The target is the RecA-dependent nuclease known as the recombination enhancement protein, or possibly just one domain of it. Its binding site consists mostly of loops, with some strand residues alongside and a small contribution from a helix.

Target sequence: MRRPTHNEYGIQLDRNGYAPSIMPIDGFKCYKCQQWKPTERHEIFFGSGSKYNGRRDKSKQYGLWVPLCADCHRNAPDAVHNCAATRLWLEQDGQRHAMAYYHWTVADFRSRFYKNYLDITED

Starting binder, a 90-residue miniprotein: NGPLDPDDPELRADVRAMLRIFKAARGAPLAVREEGARRLRRIFDKYGLVVNVTVTPHGIAVTQDPDAPDPALQLSRAHVVHKLLAEFDQ

Structure prediction before any mutation:
């Protein structure tokens, strides 16, 4: 299957499918702990199974990724992969930024990522 | 070709330059961010760091390249550079 080279807004994707991040990231700093550390790209919206078909790729394509150090990504007890509260915090932060940047409604966001993480703002 | 020496004056000067580039790129026009990214890539190449350099709307982001060969050496080099960045950003 051929890999897309641009997202729906015409923004070029890198060789691994990433648009430039729309999140307020800074240099080498970890997005969570804000320290200068080696970081990996973390797709904010990930998961497997049929109800989440392709959303990790969409998270890449819409620039909904952040740099996380190993501790904040995987190793610490409060890492995104170890802590439901941390994961939800980042998903909510990502949804807020996506809606502001792309001028999406909740319905627009839900159509792409299959869930609304901002339940308290929905009537 | 091996580990980086954190006391190497040339490395320290180049990492100070990296910090200035990151700071100058924050909220800067695209041309400034693109030139900063080109300069950063030259420094990374000089010290054998295989990283992703991304021009973003907010500045410049740098992340580890998961496809880089010899990931332990890459991580070792990255830790030295980050330690120096943290030192100079005090």
């Amino acid at each position: 299957m051929r890999r897309p080279t641009h997202n729906e807004y015409g923004i070029q994707l890198d060789r691994n499918g990433y648009a430039p991040s729309i999140m307020p990231i800074d240099g080498f700093k970890c997005y969570k702990c804000q320290q200068w550390k080696p970081t990996e790209r973390h797709e904010i919206f990930f998961g497997s199974g049929s109800k989440y078909n392709g959303r990790r790729d969409k998270s890449k394509q819409y620039g909904l990724w952040v740099p996380l150090c190993a501790d904040c990504h995987r190793n610490a007890p409060d890492a995104v992969h170890n802590c439901a509260a941390t994961r939800l915090w980042l998903e909510q932060d990502g949804q807020r930024h996506a809606m502001a940047y792309y001028h999406w409604t909740v319905a627009d966001f839900r159509s792409r990522f299959y869930k609304n993480y901002l339940d308290i703002t929905e009537d | 070709n091996g580990p980086l020496d954190p006391d190497d004056p040339e490395l320290r000067a180049d990492v100070r330059a990296m910090l200035r580039i990151f700071k100058a790129a924050r909220g800067a026009p695209l041309a400034v961010r693109e030139e900063g990214a080109r300069r950063l890539r030259r420094i990374f190449d000089k010290y054998g760091l295989v990283v992703n350099v991304t021009v973003t709307p907010h500045g410049i982001a740098v992340t580890q390249d998961p496809d880089a060969p010899d990931p332990a050496l890459q991580l070792s080099r990255a830790h030295v550079v980050h330690k120096l960045l943290a030192e100079f950003d005090q």

At the outset, the binder's second strand ran along target Gly27 and Thr39, while its first and third helices met target Phe28, Trp36 and Pro38 between them. Every structure here was computed, as was every gain, loss or tie, and none was measured. Each mutant was built on the best design so far, called the parent, and compared with it.

## Mutant 1: H82F

Under H82F, the predicted interface became weaker. Binder His82, in the third helix, had nestled among target Phe28, Trp36, Lys37 and Pro38 and hydrogen-bonded to the Lys37 backbone. Phenylalanine reached the same residues, but its ring cannot make that bond. Binder Val51 picked up Phe28, while Leu85 lost Phe28, Ala86 lost Trp36 and Val62 lost its backbone bond to Thr39. This aromatic pocket apparently also needed a polar partner, so histidine stayed.

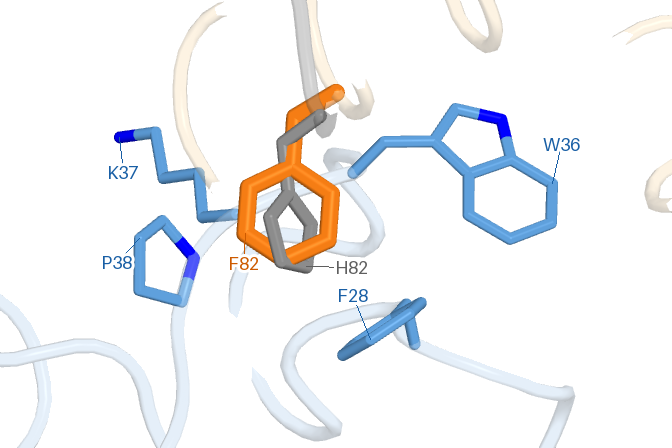
H82F beside target Phe28, Trp36, Lys37 and Pro38, with the old side chain in gray, the new one in orange and target residues in blue. Dashes in these pictures mark polar contacts in a single prediction; a bond that most other predictions lack is treated as absent in the text.

## Mutant 2: A86L

A86L sharply weakened predicted affinity. Binder Ala86, one helical turn beyond His82, had rested its methyl group against target Trp36. With leucine there, no reliable bound arrangement emerged, so there were no new contacts to inspect. A plausible reading is that the helix lay too close to the tryptophan to fit a larger side chain. The edit was dropped.

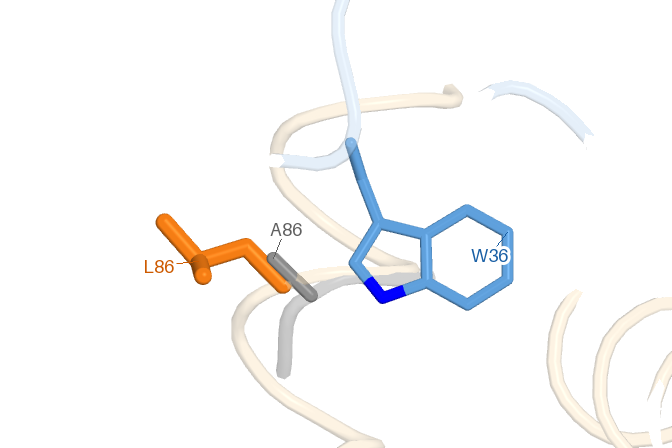
A86L next to target Trp36.

## Mutant 3: R26L

With R26L, we saw tighter predicted binding. Arg26, in a binder loop, had formed a salt bridge with target Asp26, and leucine replaced this with simple packing against the same residue. Exposed salt bridges can be worth little, because water competes for both charges, but the contacts alone did not explain the gain. This mutant became the parent.

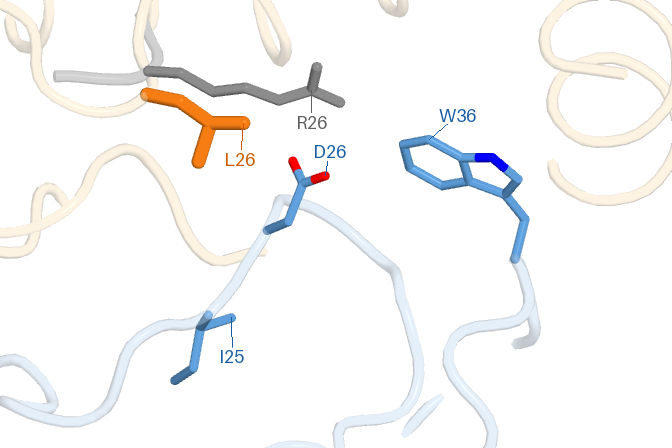
R26L with target Ile25, Asp26 and Trp36.

## Mutant 4: H58R

The modelled interface weakened under H58R. Binder His58, in the loop leading into the second strand, had lain against target Pro24 and hydrogen-bonded to the backbone of Ile22. Arginine kept the proline contact but lost the bond. Its polar groups sit at the end of a long, flexible chain, probably a poor fit for a backbone so close by. The parent kept His58.

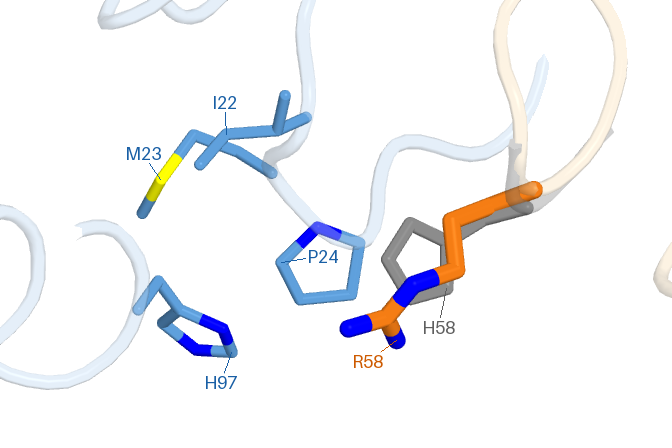
H58R with target Ile22, Met23, Pro24 and His97.

## Mutant 5: Q64R

Q64R cut predicted affinity severely. Binder Gln64, in the second strand, had packed against target Pro38 and Thr39 while pairing backbone to backbone with Thr39. Arginine preserved the pairing and added a salt bridge to target Glu40, but gave up the packing on both residues. The close fit of glutamine seems to have been worth much more than the new charge pair, and the edit was discarded.

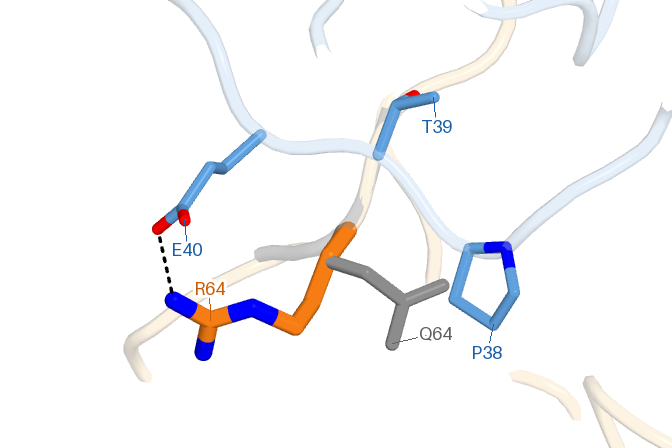
Q64R with target Pro38, Thr39 and Glu40.

## Mutant 6: A61V

Introducing A61V gave tighter computed binding. Binder Ala61, also in the second strand, had touched only target Ile25, whereas valine reached Trp65 and Pro67 as well. Valine suits a strand, and its extra methyl groups probably filled hydrophobic space that alanine had left open. The gain came even though binder Leu26 eased away from target Asp26 and binder Val62 lost its backbone bond to Gly27. The new parent carried R26L/A61V.

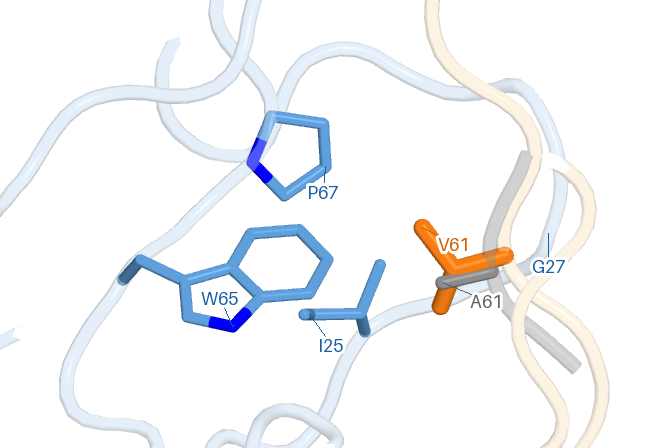
A61V among target Ile25, Gly27, Trp65 and Pro67.

## Mutant 7: H58N

Under H58N, the predicted interface was neither stronger nor weaker. Asparagine gave up the packing on target Pro24, but kept the hydrogen bond to the Ile22 backbone and added one to that of Met23. Elsewhere, binder Val62 regained its bond to Gly27, and His82 bonded to the Phe28 backbone. Taken with H58R, this suggested that position 58 needed a compact side chain able to bond to the target's backbone. With no net gain, the parent stood.

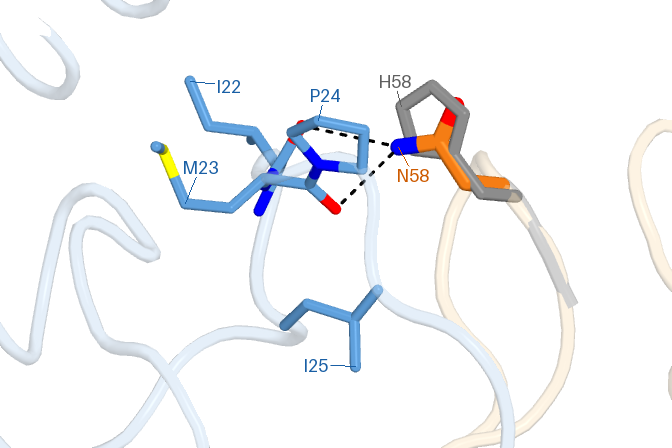
H58N along target Ile22, Met23, Pro24 and Ile25.

## Mutant 8: V55A

V55A left predicted affinity essentially as it was. Binder Val55, in the first strand, only grazed target Pro20, and alanine did the same. Trimming a side chain so little involved in the interface apparently cost nothing, and the edit was not carried forward.

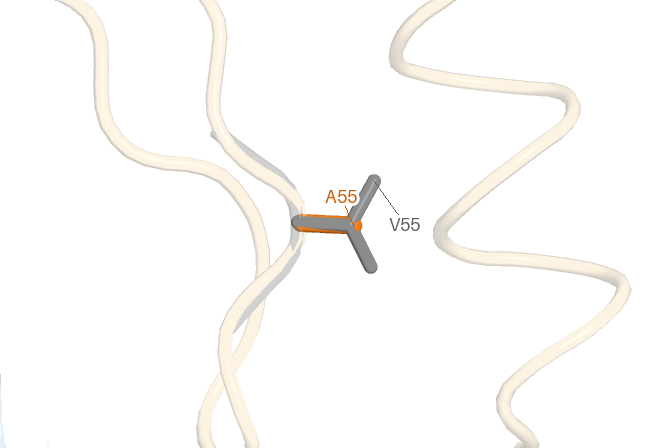
V55A, with no target residue near enough to be drawn.

## Mutant 9: T63E/H82N

With T63E/H82N, modelled binding held steady. In the binder's second strand, Thr63 had packed on target Arg41 and Pro67. Glutamate left Pro67, lay against Thr39 and Arg41, and formed a salt bridge with that arginine. Asn82 reproduced the histidine's packing and its bond to the Lys37 backbone, the bond phenylalanine had lacked.

Binder Val62 recovered its bond to Gly27, but Phe22 and Leu85 lost target Phe28, and Asp65 lost its salt bridge to target Arg15. Because the edits came together, a gain from one could have hidden a loss from the other. Neither was kept.

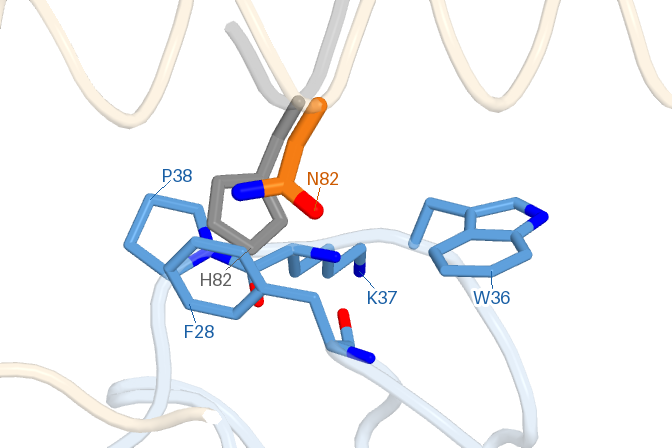
The H82N edit with target Phe28, Trp36, Lys37 and Pro38.

## Mutant 10: D89E

The computed interface was about equally strong under D89E. Binder Asp89, near the end of the third helix, had packed against target Trp36 and hydrogen-bonded to it. The longer glutamate did both and also formed a salt bridge with target Lys29, while the bond from binder Val62 to Gly27 reappeared. The added charge pair brought no clear benefit, perhaps because it was exposed to water. Aspartate stayed.

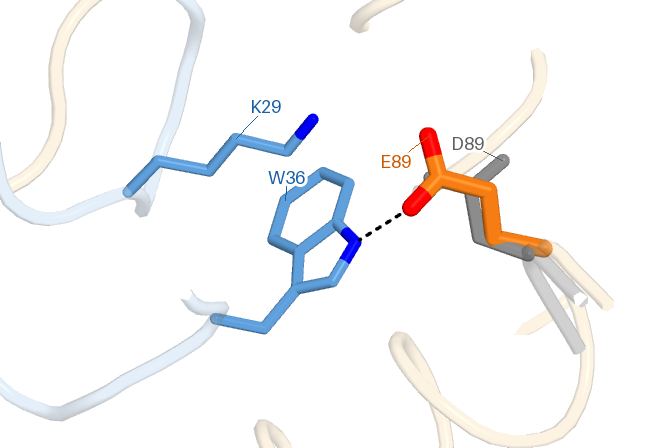
D89E with target Lys29 and Trp36.

## Mutant 11: D67F

D67F made little difference to predicted affinity. Binder Asp67, in the loop after the second strand, had only brushed target Arg15 and Asn16, and phenylalanine merely skimmed Asn16. Binder His82 gained a bond to the Phe28 backbone. The new ring seemed to find no surface to bury itself against at this polar edge, and the parent was unchanged.

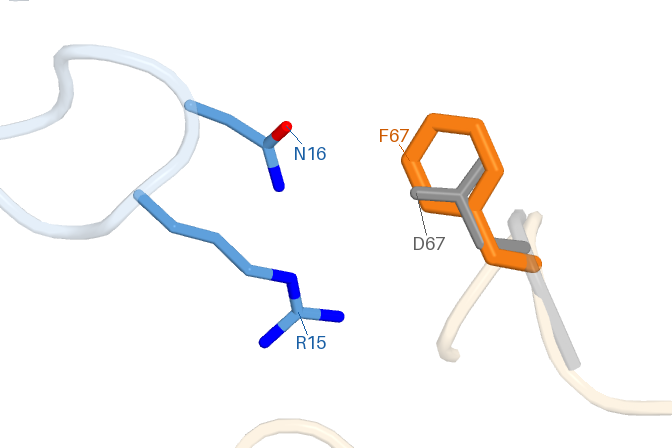
D67F near target Arg15 and Asn16.

## Mutant 12: T63Q

Introducing T63Q gave much looser predicted binding. Glutamine kept the threonine's contact with target Arg41, lost Pro67 and hydrogen-bonded to Thr39. Its binder neighbours Val62 and Gln64 both lost their backbone bonds to Thr39, and Gln64 also stopped packing on it. Bonds gained from Val62 to Gly27 and from His82 to Phe28 did not compensate.

The likely problem was the disrupted strand pairing. Length alone seemed an insufficient explanation, since the similarly sized glutamate had preserved that pairing, albeit alongside H82N and with a charge suited to Arg41. Threonine was retained.

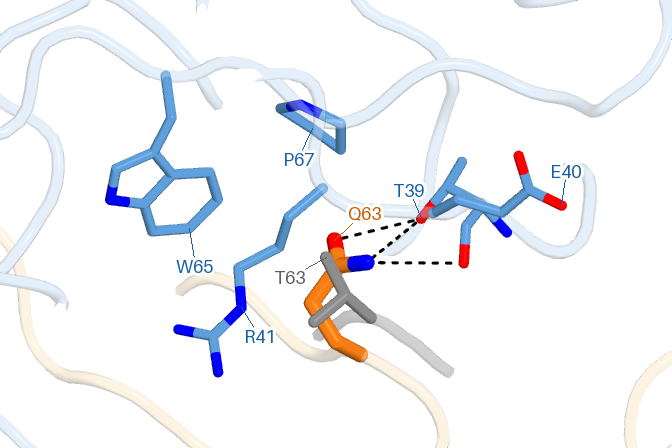
T63Q with target Thr39, Glu40, Arg41, Trp65 and Pro67.

## Mutant 13: T56S

Under T56S, the modelled interface neither gained nor lost strength. Thr56, in the binder loop between the strands, made only glancing contact with target Pro20 and Ser21, as did serine. The missing methyl group had apparently been doing little, and the edit was not adopted.

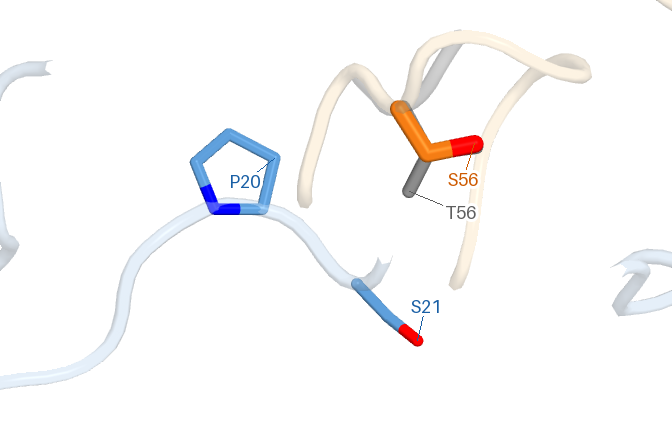
T56S near target Pro20 and Ser21.

## Mutant 14: T54F

T54F left computed affinity about where it was. Binder Thr54, in the first strand, had touched only target Pro20, while phenylalanine spread across Asp14, Tyr18, Pro20, Arg41 and Trp65. Binder Thr56 settled on Pro20, and Leu26 and Val61 on target Asp26, but Phe22 lost Phe28 and Thr63 lost Pro67. There was room for a ring, though those losses, or the cost of covering charged groups, may have cancelled its benefit. The parent kept threonine.

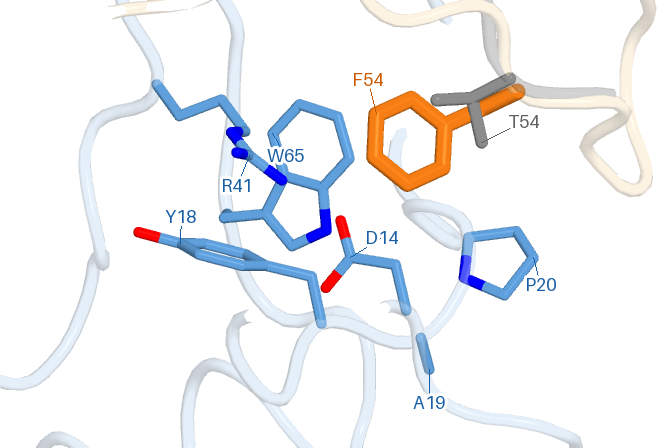
T54F against target Asp14, Tyr18, Ala19, Pro20, Arg41 and Trp65.

## Mutant 15: L75K

With L75K, we saw looser predicted binding. Leu75, in the binder's third helix, had covered target Pro38. Lysine made no lasting contact with the target, and binder His79 came off the proline too. A salt bridge from binder Asp67 to Arg15 and the restored bond from Val62 to Gly27 did not make up for it. The proline's nonpolar ring presumably suited leucine better than a charged side chain drawn toward water, so leucine stayed.

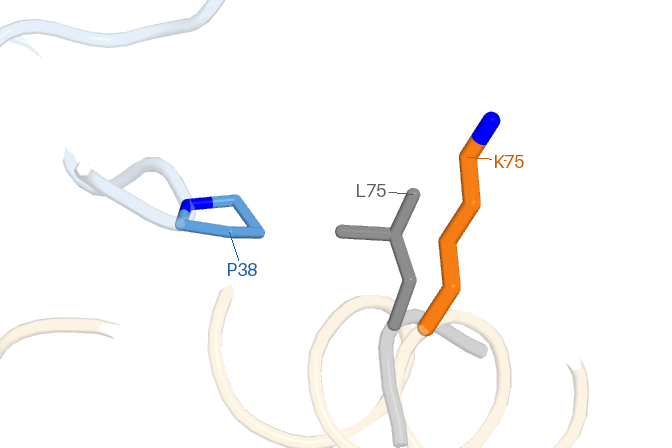
L75K beside target Pro38.

## Mutant 16: H79N

The predicted interface stayed about as strong under H79N. Binder His79, one turn along from Leu75, had packed on target Pro38, which the smaller asparagine scarcely reached. This contact looked dispensable, suggesting that the L75K penalty had come mainly from losing the leucine itself. The edit was not kept.

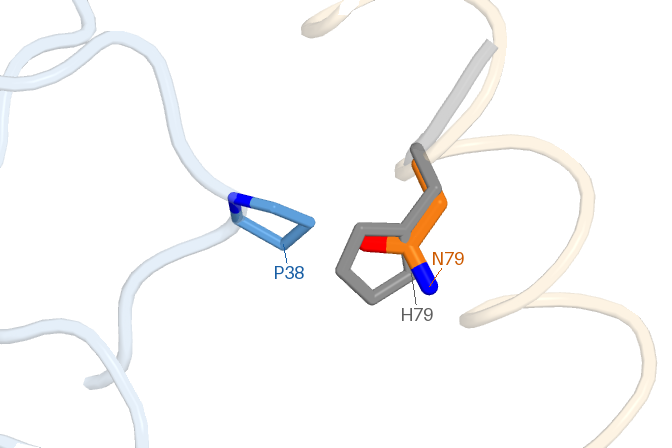
H79N beside target Pro38.

## Mutant 17: L26R/N52L

L26R/N52L improved predicted affinity. In the parent, binder Leu26 had only grazed target Ile25 and Asp26, while the restored arginine packed on Asp26 and re-formed the salt bridge. In the first strand, binder Asn52 had lightly touched target Arg15 and Arg41, and leucine just brushed Arg41. Binder Val51 gained Phe28 as Phe22 and Leu85 lost it, Thr56 packed on Pro20, and Val62 again bonded to Gly27.

Neither edit could be credited alone. Leucine had beaten arginine at position 26 before Val61 arrived, so the preference may have depended on context, or N52L may have supplied the gain indirectly. Both edits were kept.

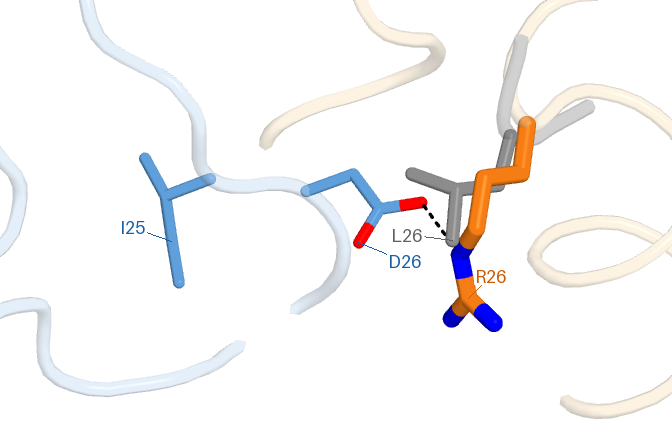
The L26R edit with target Ile25 and Asp26.

## The resulting design

Mutant 17 was the best design overall, with a confidently modelled interface and far better predicted binding than the start. Since position 26 had returned to arginine, its only net edits were N52L/A61V.

Final sequence: NGPLDPDDPELRADVRAMLRIFKAARGAPLAVREEGARRLRRIFDKYGLVVLVTVTPHGIVVTQDPDAPDPALQLSRAHVVHKLLAEFDQ

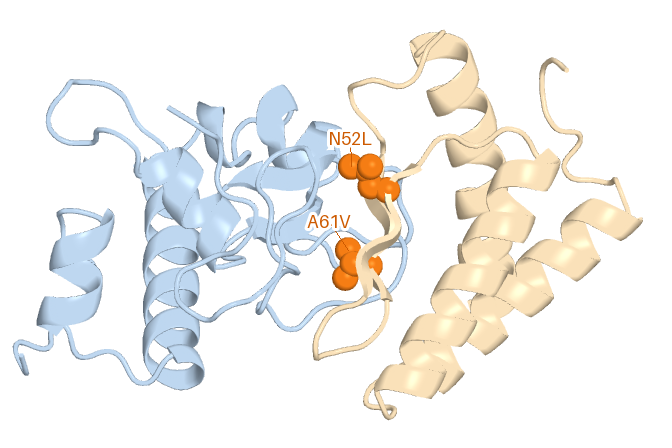
The whole final complex, with the target in pale blue, the binder in pale orange and side chains that differ from the start as orange spheres.

## What this target wants

The predictions favored a binder strand, positions 60 to 64, paired with the backbone of target Gly27 and Thr39. Along it they preferred valine at 61 for the hydrophobic patch around target Ile25 and Trp65, threonine over glutamine at 63, and glutamine over arginine at 64, fitted against Pro38 and Thr39.

On the third helix, they favored hydrophobic leucine at 75 over target Pro38, a hydrogen-bonding side chain at 82 for the Lys37 backbone, and small alanine at 86 against Trp36. Either acidic residue served at 89. Loop position 58 did best with histidine or asparagine, both of which bonded to the target's Ile22 backbone. Binder positions 54, 55, 56, 67 and 79 tolerated the edits tried, while the choice at 26 remained tangled with that at 52.

The changes to avoid, by these predictions, were bulk at 86, a charge in place of Leu75, loss of the hydrogen bonds from 58 and 82, and anything that disturbed the pairing with target Thr39. A new salt bridge was no reason to give up close packing.